The target is a carboxypeptidase regulatory-like domain-containing protein from Pirellulales, possibly a single domain of it.

Target sequence: MNLECCKTRSVSGPIRRHGVGLLGTALLSVSLVGCAEAKPERTPVFPAKGIITFKGEPISGALVALHPKAPIAGTPNPRANVEKDGAFKVSTYVTADGAPEGDYTVTVLWYKPIKNGPDIVSGPNVIPAKYANPNTSDLVVSIKPGENDLPAIAL

Starting antibody Fv, with VH and VL each numbered sequentially: VH: QVQLRESGPGLVKPSQTLSLTCTVSGDFSVTSGFYWNWIRQRPGRGLEWIGYISSSGSTKYNPSLRSRIAISLETAKNQLSLRLSSVSAADTAIYYCARPMGGDSDQPLQRVFDFWGQGTLVTVSS VL: DIQMTQSPSSLSASVGDRVTITCRASHNVGDNLNWYQQKPGKAPKLLIYATLMRHSGVPSRFSGSGSRTDFTLTISSLQPEDFAAYYCQQGESYPLTFGQGTRLEIK

In silico complex, binder last:
Amino acid sequence: MNLECCKTRSVSGPIRRHGVGLLGTALLSVSLVGCAEAKPERTPVFPAKGIITFKGEPISGALVALHPKAPIAGTPNPRANVEKDGAFKVSTYVTADGAPEGDYTVTVLWYKPIKNGPDIVSGPNVIPAKYANPNTSDLVVSIKPGENDLPAIAL
Amino acid sequence: QVQLRESGPGLVKPSQTLSLTCTVSGDFSVTSGFYWNWIRQRPGRGLEWIGYISSSGSTKYNPSLRSRIAISLETAKNQLSLRLSSVSAADTAIYYCARPMGGDSDQPLQRVFDFWGQGTLVTVSS
Amino acid sequence: DIQMTQSPSSLSASVGDRVTITCRASHNVGDNLNWYQQKPGKAPKLLIYATLMRHSGVPSRFSGSGSRTDFTLTISSLQPEDFAAYYCQQGESYPLTFGQGTRLEIK
């Protein structure tokens, strides 16, 4: 919400005014009226997409999660829902915004949907347990600045 | 189809014990590795998590109610139950049983509830 | 306990409107923030989990965003069936806690 703070520069210091070509500073600090307290900045994210299959089939509705090998406190783990064709786009703060730069262990869960009258509820996970836990999964990806087309994941 | 259905008396007198049962029907079992939860909704107060029981019988309760709650499994009937002792008017609520999306090995998703019973109203009144 | 505060408490809107509901946590909950819809006489229905993940069968007009303590549910083009109560819920720590709710009503 407060991303618009600091629209004017404020700097404390000897703004003596003075003519052109002279540095002056103290007045600029008074212009930070909107920057009384800054919220923690979001970690920069970069677009990331991939394709996943299980036993040769797309797994629509599966959950893909990226667990950073070097976690930053307060930064959410990037994640994605798998689409009908097996494609996924990674989201961290908003849909399809991508993931922070870094290396990740990938987990995959598929709580296969069960029709329940007019509702849908999740069934048990059908992906082998090895891939459901970041401490046992051997799936890895790296995110770099720019566009990230991740290697295909075939389970 | 799979359903959760709460049952029990609709009216309980103050200072008595409220007892509810949640029956799981269909292909799901109360021993299937999910944590089974009770959640209530008091008039004008929104939703309140009461507690859970794991498939192995381990429990966790909301500290605000812990001294008065007992949650148990009845595996032969595929049921879980809630007992809440020493009730007052403040315990008047709709009581829901709920199952999370994830099982006991998926800690964040075991706290996300996608499977709810229809709810049962319990009124505590003289 | 982590307290969850929703804004607004009630909201009037018309079919087709874009609606935004916010949820603020008293402590950092990471991305462990879920949204539920509840219609009169019905149990809550999961809409969104992990801040932005739509549950199966939830229309794409519902979206979530946020992190840490500040979260938003957005309905991009309101439909007649969307008039309901909405609740956020944190899953970071026990006891699990819910926001007080937002009633979305026909204008």

All structures and binding outcomes here are computed predictions, with no measurements behind them.

Problem: The starting sequence is the initial working design. In CDR-H3, VH Arg99 hydrogen-bonds to the backbone of target Ser122, and VH Leu109 rests against target Tyr111. Do VH R99L and L109A together leave predicted affinity intact?

Solution: No, predicted affinity drops sharply, and the candidate is discarded. It cannot be placed reliably on the target. Losing a hydrogen-bond donor and a hydrophobic contact could explain this, but their effects cannot be separated.

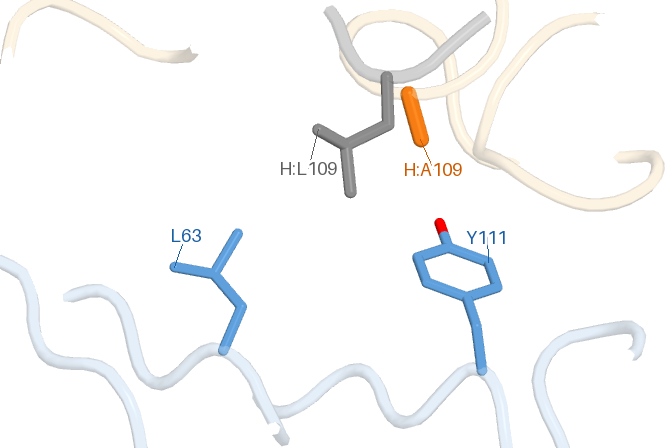
VH L109A near target Leu63 and Tyr111, with the old side chain gray, the new one orange and target residues blue. Throughout, dashed lines are the polar contacts of just the one model drawn; some don't hold up in repeat predictions, and the text doesn't count them.

Problem: VH Phe34, in CDR-H1, only grazes target Pro124. Does VH F34R make the modelled binder less sticky?

Solution: No, it is predicted to be stickier and becomes the working design. Arg34 hydrogen-bonds to the backbone of target Gly123, while VH Arg99 and Met101 gain bonds to target Ser122. A long, flexible donor probably suits this exposed backbone better than a nonpolar ring.

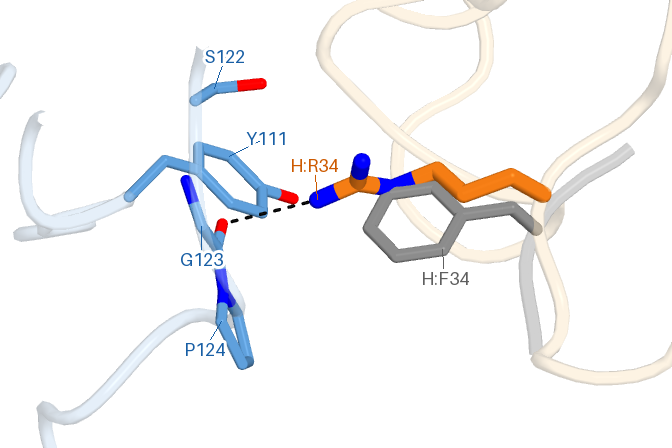
VH F34R beside target Tyr111, Ser122, Gly123 and Pro124.

Problem: VH Asp114, in CDR-H3, hydrogen-bonds to both the backbone and side chain of target Ser122. What is the likely effect of VH D114A?

Solution: A large predicted loss in binding, so Asp114 stays. Alanine only brushes Ser122, and its methyl group cannot accept hydrogen bonds. The carboxylate appears to be an important anchor.

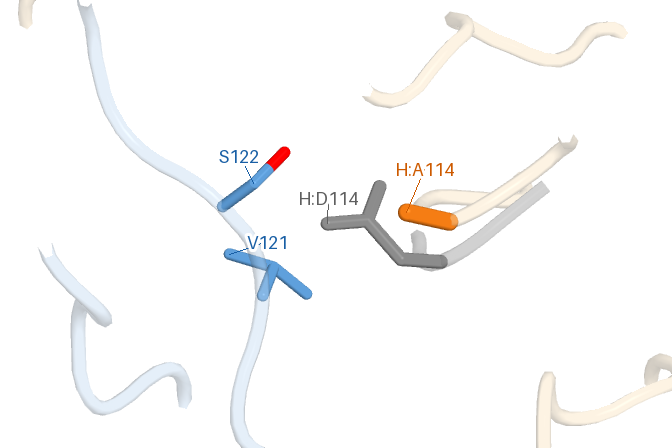
VH D114A beside target Val121 and Ser122.

Problem: In CDR-H3, VH Asp106 hydrogen-bonds to target Tyr111, and both it and VH Leu109 lie against that residue. Is VH D106V with L109K an upgrade for predicted binding?

Solution: No, it is a predicted downgrade and is dropped. Neither new residue keeps a lasting hold on the target, and VH Arg34 loses its bond to target Gly123. Valine lacks a hydrogen-bonding side chain, and lysine puts charge where a hydrophobic group was. Either could be responsible.

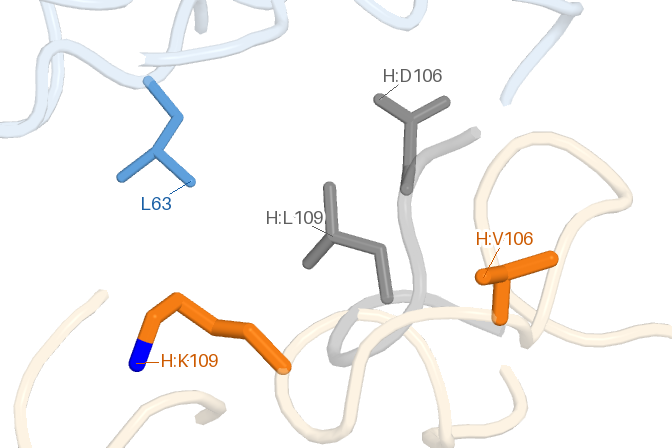
VH D106V and L109K near target Leu63, with the old binder laid onto the new pose.

Problem: VL Ala50, in CDR-L2, hydrogen-bonds through its backbone to target Arg79. Is VL A50V expected to favour or disfavour binding?

Solution: Neither, by prediction, so Ala50 is retained. Valine preserves the bond and adds side-chain contact with Arg79. The backbone probably does the useful work here, and either small residue can supply it.

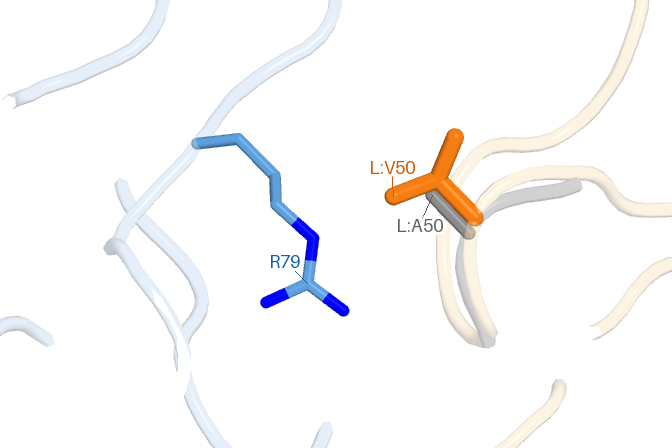
VL A50V beside target Arg79.

Problem: VL framework residue Tyr49 touches target Leu63, while VL Met53, in CDR-L2, lies across target Arg79, Ala80 and Asn81. Do VL Y49S and M53T leave predicted affinity intact?

Solution: No, it falls steeply, and both mutations are rejected. Ser49 no longer reaches the target, and Thr53 touches only Asn81. VL contacts with target Tyr93 and Val94 also disappear. The shorter, more polar pair probably leaves this surface poorly covered, though neither mutation is tested alone.

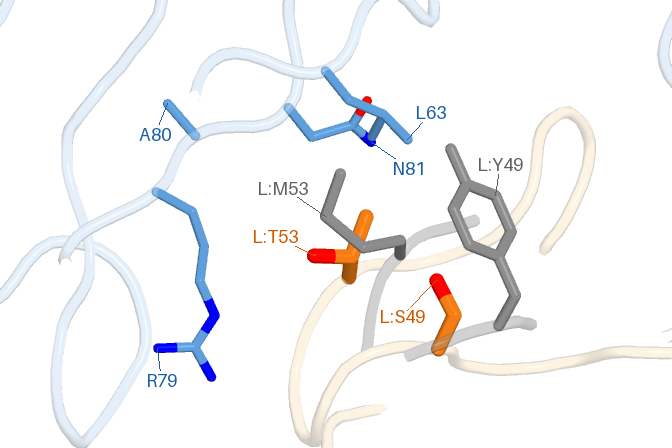
VL Y49S and M53T near target Leu63, Arg79, Ala80 and Asn81.

Problem: VH Arg99 now hydrogen-bonds to the side chain as well as the backbone of target Ser122. Does VH R99E make the modelled binder less sticky?

Solution: Yes, it is predicted to be much less sticky, so Arg99 stays. Glutamate makes no persistent target contact, and the bonds from VH Arg34 and Met101 vanish too. Like the leucine tried earlier, its side chain cannot donate a hydrogen bond, which suggests that this position needs a donor.

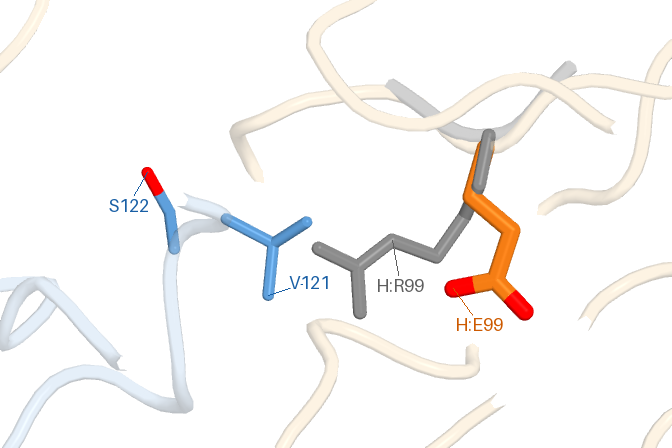
VH R99E beside target Val121 and Ser122.

Problem: VH Asp106 bonds to target Tyr111, and VL Leu52, in CDR-L2, nestles among target Arg79, Ser91, Tyr93 and Val94. What is the likely effect of VH D106G with VL L52F?

Solution: A large predicted loss in binding, and the pair is set aside. Gly106 loses hold of Tyr111, while Phe52 trades Val94 for target Thr92. VL Ser65, Gly66 and Ser67 lose their contacts with Tyr93 and Val94. Either a missing bond or added bulk could be the cause.

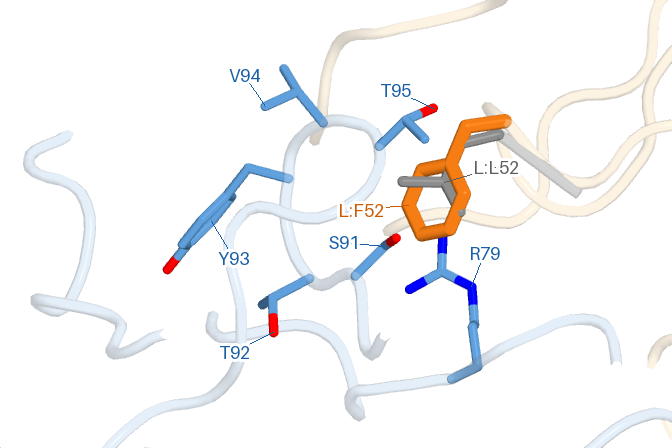
VL L52F among target Arg79 and Ser91 through Thr95.

Problem: VL Leu52 still sits among target Arg79, Ser91, Tyr93 and Val94. Is VL L52F alone an upgrade for predicted binding?

Solution: No, it is a large predicted downgrade, so Leu52 stays. Phenylalanine again exchanges Val94 for Thr92, and the backbone bond between VL Gly66 and target Tyr93 breaks. The ring probably fits badly enough to displace the neighbouring framework. This mutation could account for the previous loss, leaving the effect of VH D106G unknown.

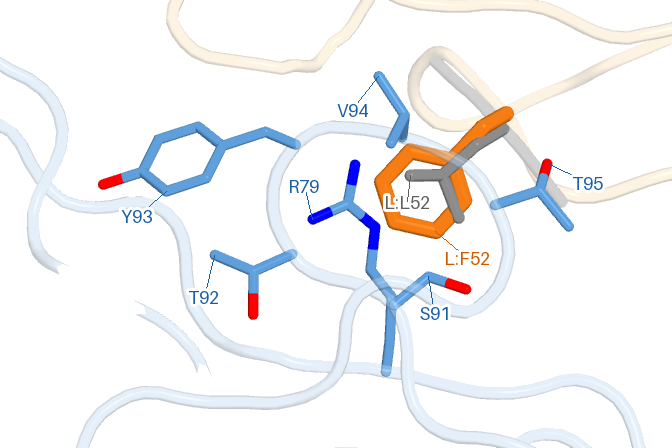
VL L52F, as a single mutation, among target Arg79 and Ser91 through Thr95.

Problem: VH Arg34 bonds to the backbone of target Gly123, and VH Asp114 bonds to target Ser122. Is VH R34F with D114A expected to favour or disfavour binding?

Solution: It strongly disfavours predicted binding and is discarded. No dependable binding arrangement emerges. Both side chains lose their hydrogen-bonding groups, and the result agrees with the earlier trials, in which Arg34 outperforms phenylalanine and D114A alone is very costly.

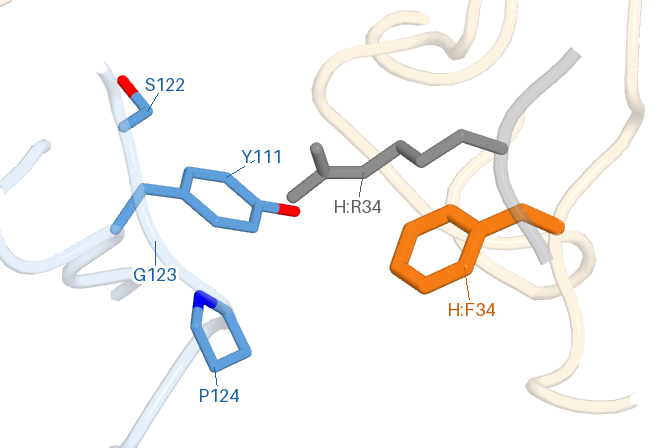
VH R34F beside target Tyr111, Ser122, Gly123 and Pro124.

Problem: The ring of VL Tyr49 rests against target Leu63. Does VL Y49N leave predicted affinity intact?

Solution: Yes, it is essentially intact, and the working design keeps Tyr49. Asparagine gives up the Leu63 contact at no apparent cost. This makes M53T the likelier cause of the loss seen with VL Y49S and M53T, although serine need not behave like asparagine.

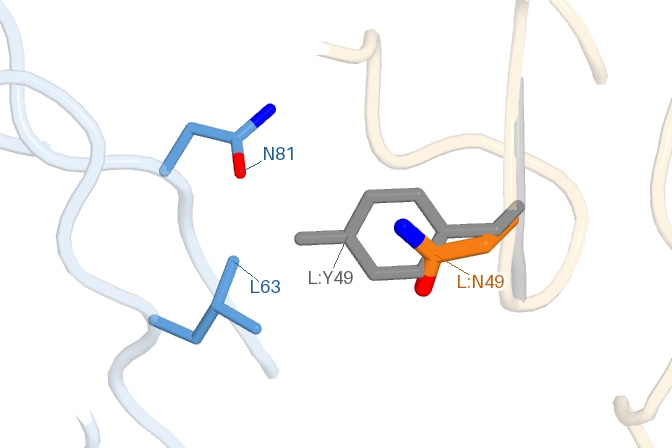
VL Y49N near target Leu63 and Asn81.

Problem: VL Met53 stretches over target Arg79, Ala80 and Asn81. Does VL M53F make the modelled binder less sticky?

Solution: Yes, it is predicted to be less sticky, so Met53 stays. Phenylalanine keeps those contacts and adds target Leu63, while VL Ser65 loses target Val94. The contacts do not clearly explain the decline. Methionine may follow this surface better than either a rigid ring or a short threonine.

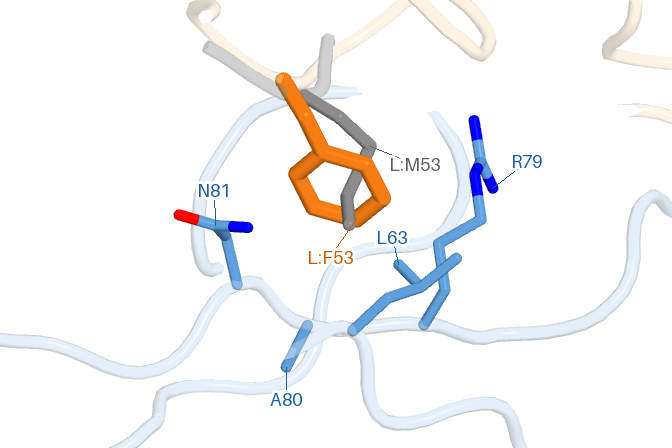
VL M53F beside target Leu63, Arg79, Ala80 and Asn81.

Problem: VH Gly102, in CDR-H3, makes only glancing contact with target Tyr111. What is the likely effect of VH G102P?

Solution: A predicted gain in binding, and this candidate becomes the working design. Proline forms a backbone hydrogen bond to Tyr111 and fits against it and target Ser122, Gly123 and Pro124. Its ring probably fills empty space and stiffens the loop. The gain comes even though VH Arg34 loses its bond to Gly123, and VH Arg99 and Met101 give up their added bonds to Ser122.

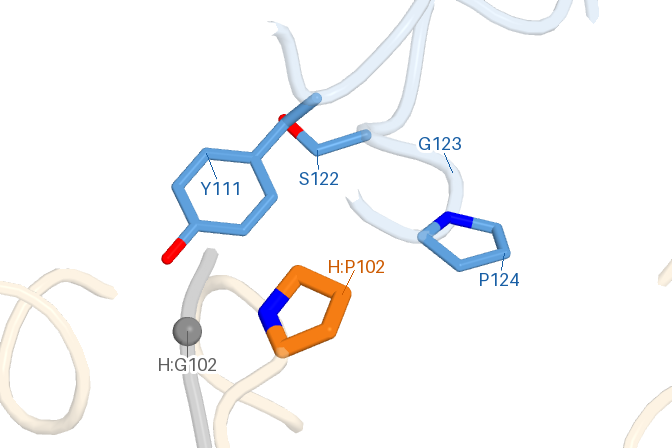
VH G102P beside target Tyr111, Ser122, Gly123 and Pro124.

Problem: In CDR-L2, VL Arg54 bonds through its backbone to target Asn81, and VL Ser56 touches target Pro113 and Ile120. Is VL R54H with S56Y an upgrade for predicted binding?

Solution: Yes, it is a predicted upgrade, and both mutations join the working design. His54 preserves the backbone bond. Tyr56 keeps the serine's contacts, extends to target Gly61 and hydrogen-bonds to the backbone of target Tyr111. Fuller coverage of this largely nonpolar patch is a plausible reason, but the credit belongs to the pair.

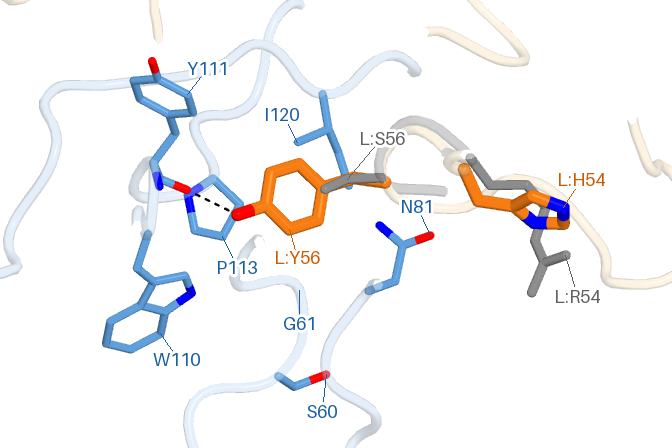
VL R54H and S56Y near target Gly61, Asn81, Tyr111, Pro113 and Ile120.

Problem: VL Leu52 remains in contact with target Arg79, Ser91, Tyr93 and Val94. Is VL L52S expected to favour or disfavour binding?

Solution: It strongly disfavours predicted binding and is rejected. Serine gains a hydrogen bond to Arg79 but gives up the leucine's close packing. Since phenylalanine also fares badly, the site appears to need a medium-sized aliphatic side chain.

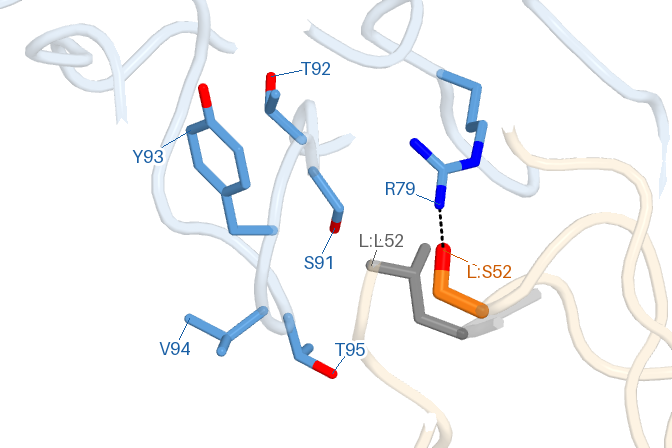
VL L52S among target Arg79 and Ser91 through Thr95.

Problem: VL Tyr56 covers target Gly61, Pro113 and Ile120 and bonds to the backbone of target Tyr111. Does VL Y56L leave predicted affinity intact?

Solution: Yes, it is about the same, and Tyr56 is retained. Leucine covers the same patch without the hydrogen bond. That bond therefore seems dispensable, and any benefit at this position probably comes from hydrophobic bulk.

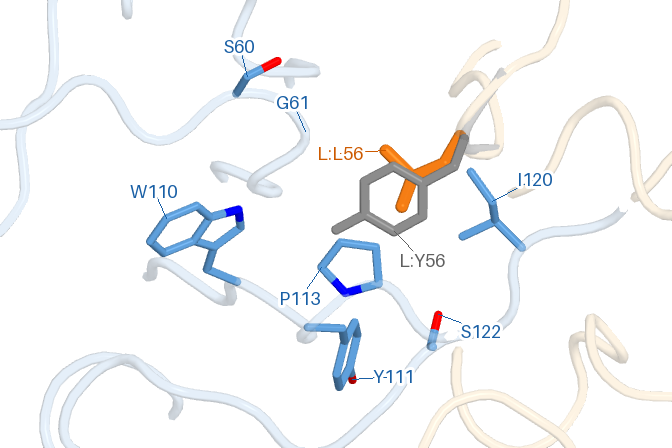
VL Y56L near target Gly61, Tyr111, Pro113 and Ile120.

Problem: VH Phe115, at the end of CDR-H3, leans on target Asn116 and Val121. Does VH F115N make the modelled binder less sticky?

Solution: No, it is predicted to be about equally sticky, so the working design is unchanged. Asparagine keeps the Val121 contact, and VH Val2 shifts from target Ile114 and Lys115 to Asn116. This edge of the interface seems able to adjust without an aromatic ring.

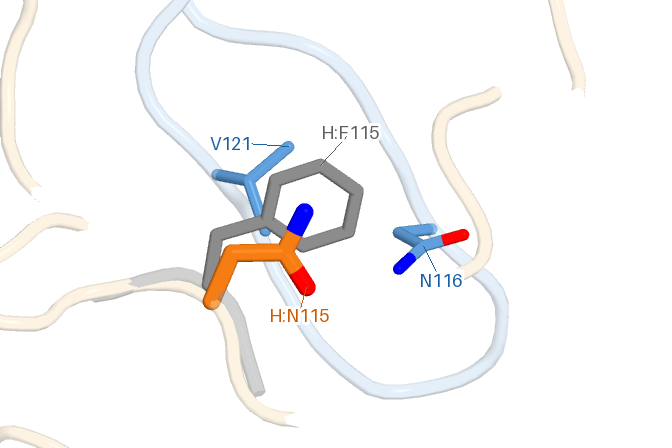
VH F115N beside target Asn116 and Val121.

The best design overall carries VH F34R and G102P with VL R54H and S56Y. It has a confidently modelled interface and is predicted to bind far better than the start.

Final sequence: VH: QVQLRESGPGLVKPSQTLSLTCTVSGDFSVTSGRYWNWIRQRPGRGLEWIGYISSSGSTKYNPSLRSRIAISLETAKNQLSLRLSSVSAADTAIYYCARPMPGDSDQPLQRVFDFWGQGTLVTVSS VL: DIQMTQSPSSLSASVGDRVTITCRASHNVGDNLNWYQQKPGKAPKLLIYATLMHHYGVPSRFSGSGSRTDFTLTISSLQPEDFAAYYCQQGESYPLTFGQGTRLEIK

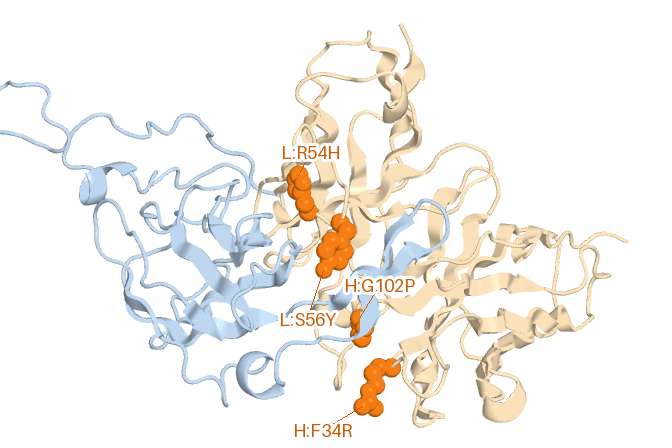
The final complex, with the target pale blue, the binder pale orange and side chains that differ from the start as orange spheres.

The predictions favour a binder that holds target Ser122 with a donor, VH Arg99, and an acceptor, VH Asp114. Nearby, they favour proline at VH 102 against target Tyr111. Arginine is preferred to phenylalanine at VH 34, although its bond to target Gly123 is absent from the final model.

On VL, the predictions favour leucine at 52 among target Arg79, Ser91, Tyr93 and Val94, and flexible methionine at 53 across target Leu63 and Arg79 through Asn81. Alongside VL His54, either tyrosine or leucine at VL 56 suits the patch around target Pro113 and Ile120. VL 49, VL 50 and VH 115 tolerate the single mutations tried.

The changes to avoid, by these predictions, are removing the Ser122 anchors, reversing the charge at VH 99, putting an aromatic ring at VL 52 or 53, and shrinking VL 52 to a polar residue. Replacing VH Asp106 and Leu109 together, or VL Tyr49 and Met53 together, is also disfavoured in the combinations tried.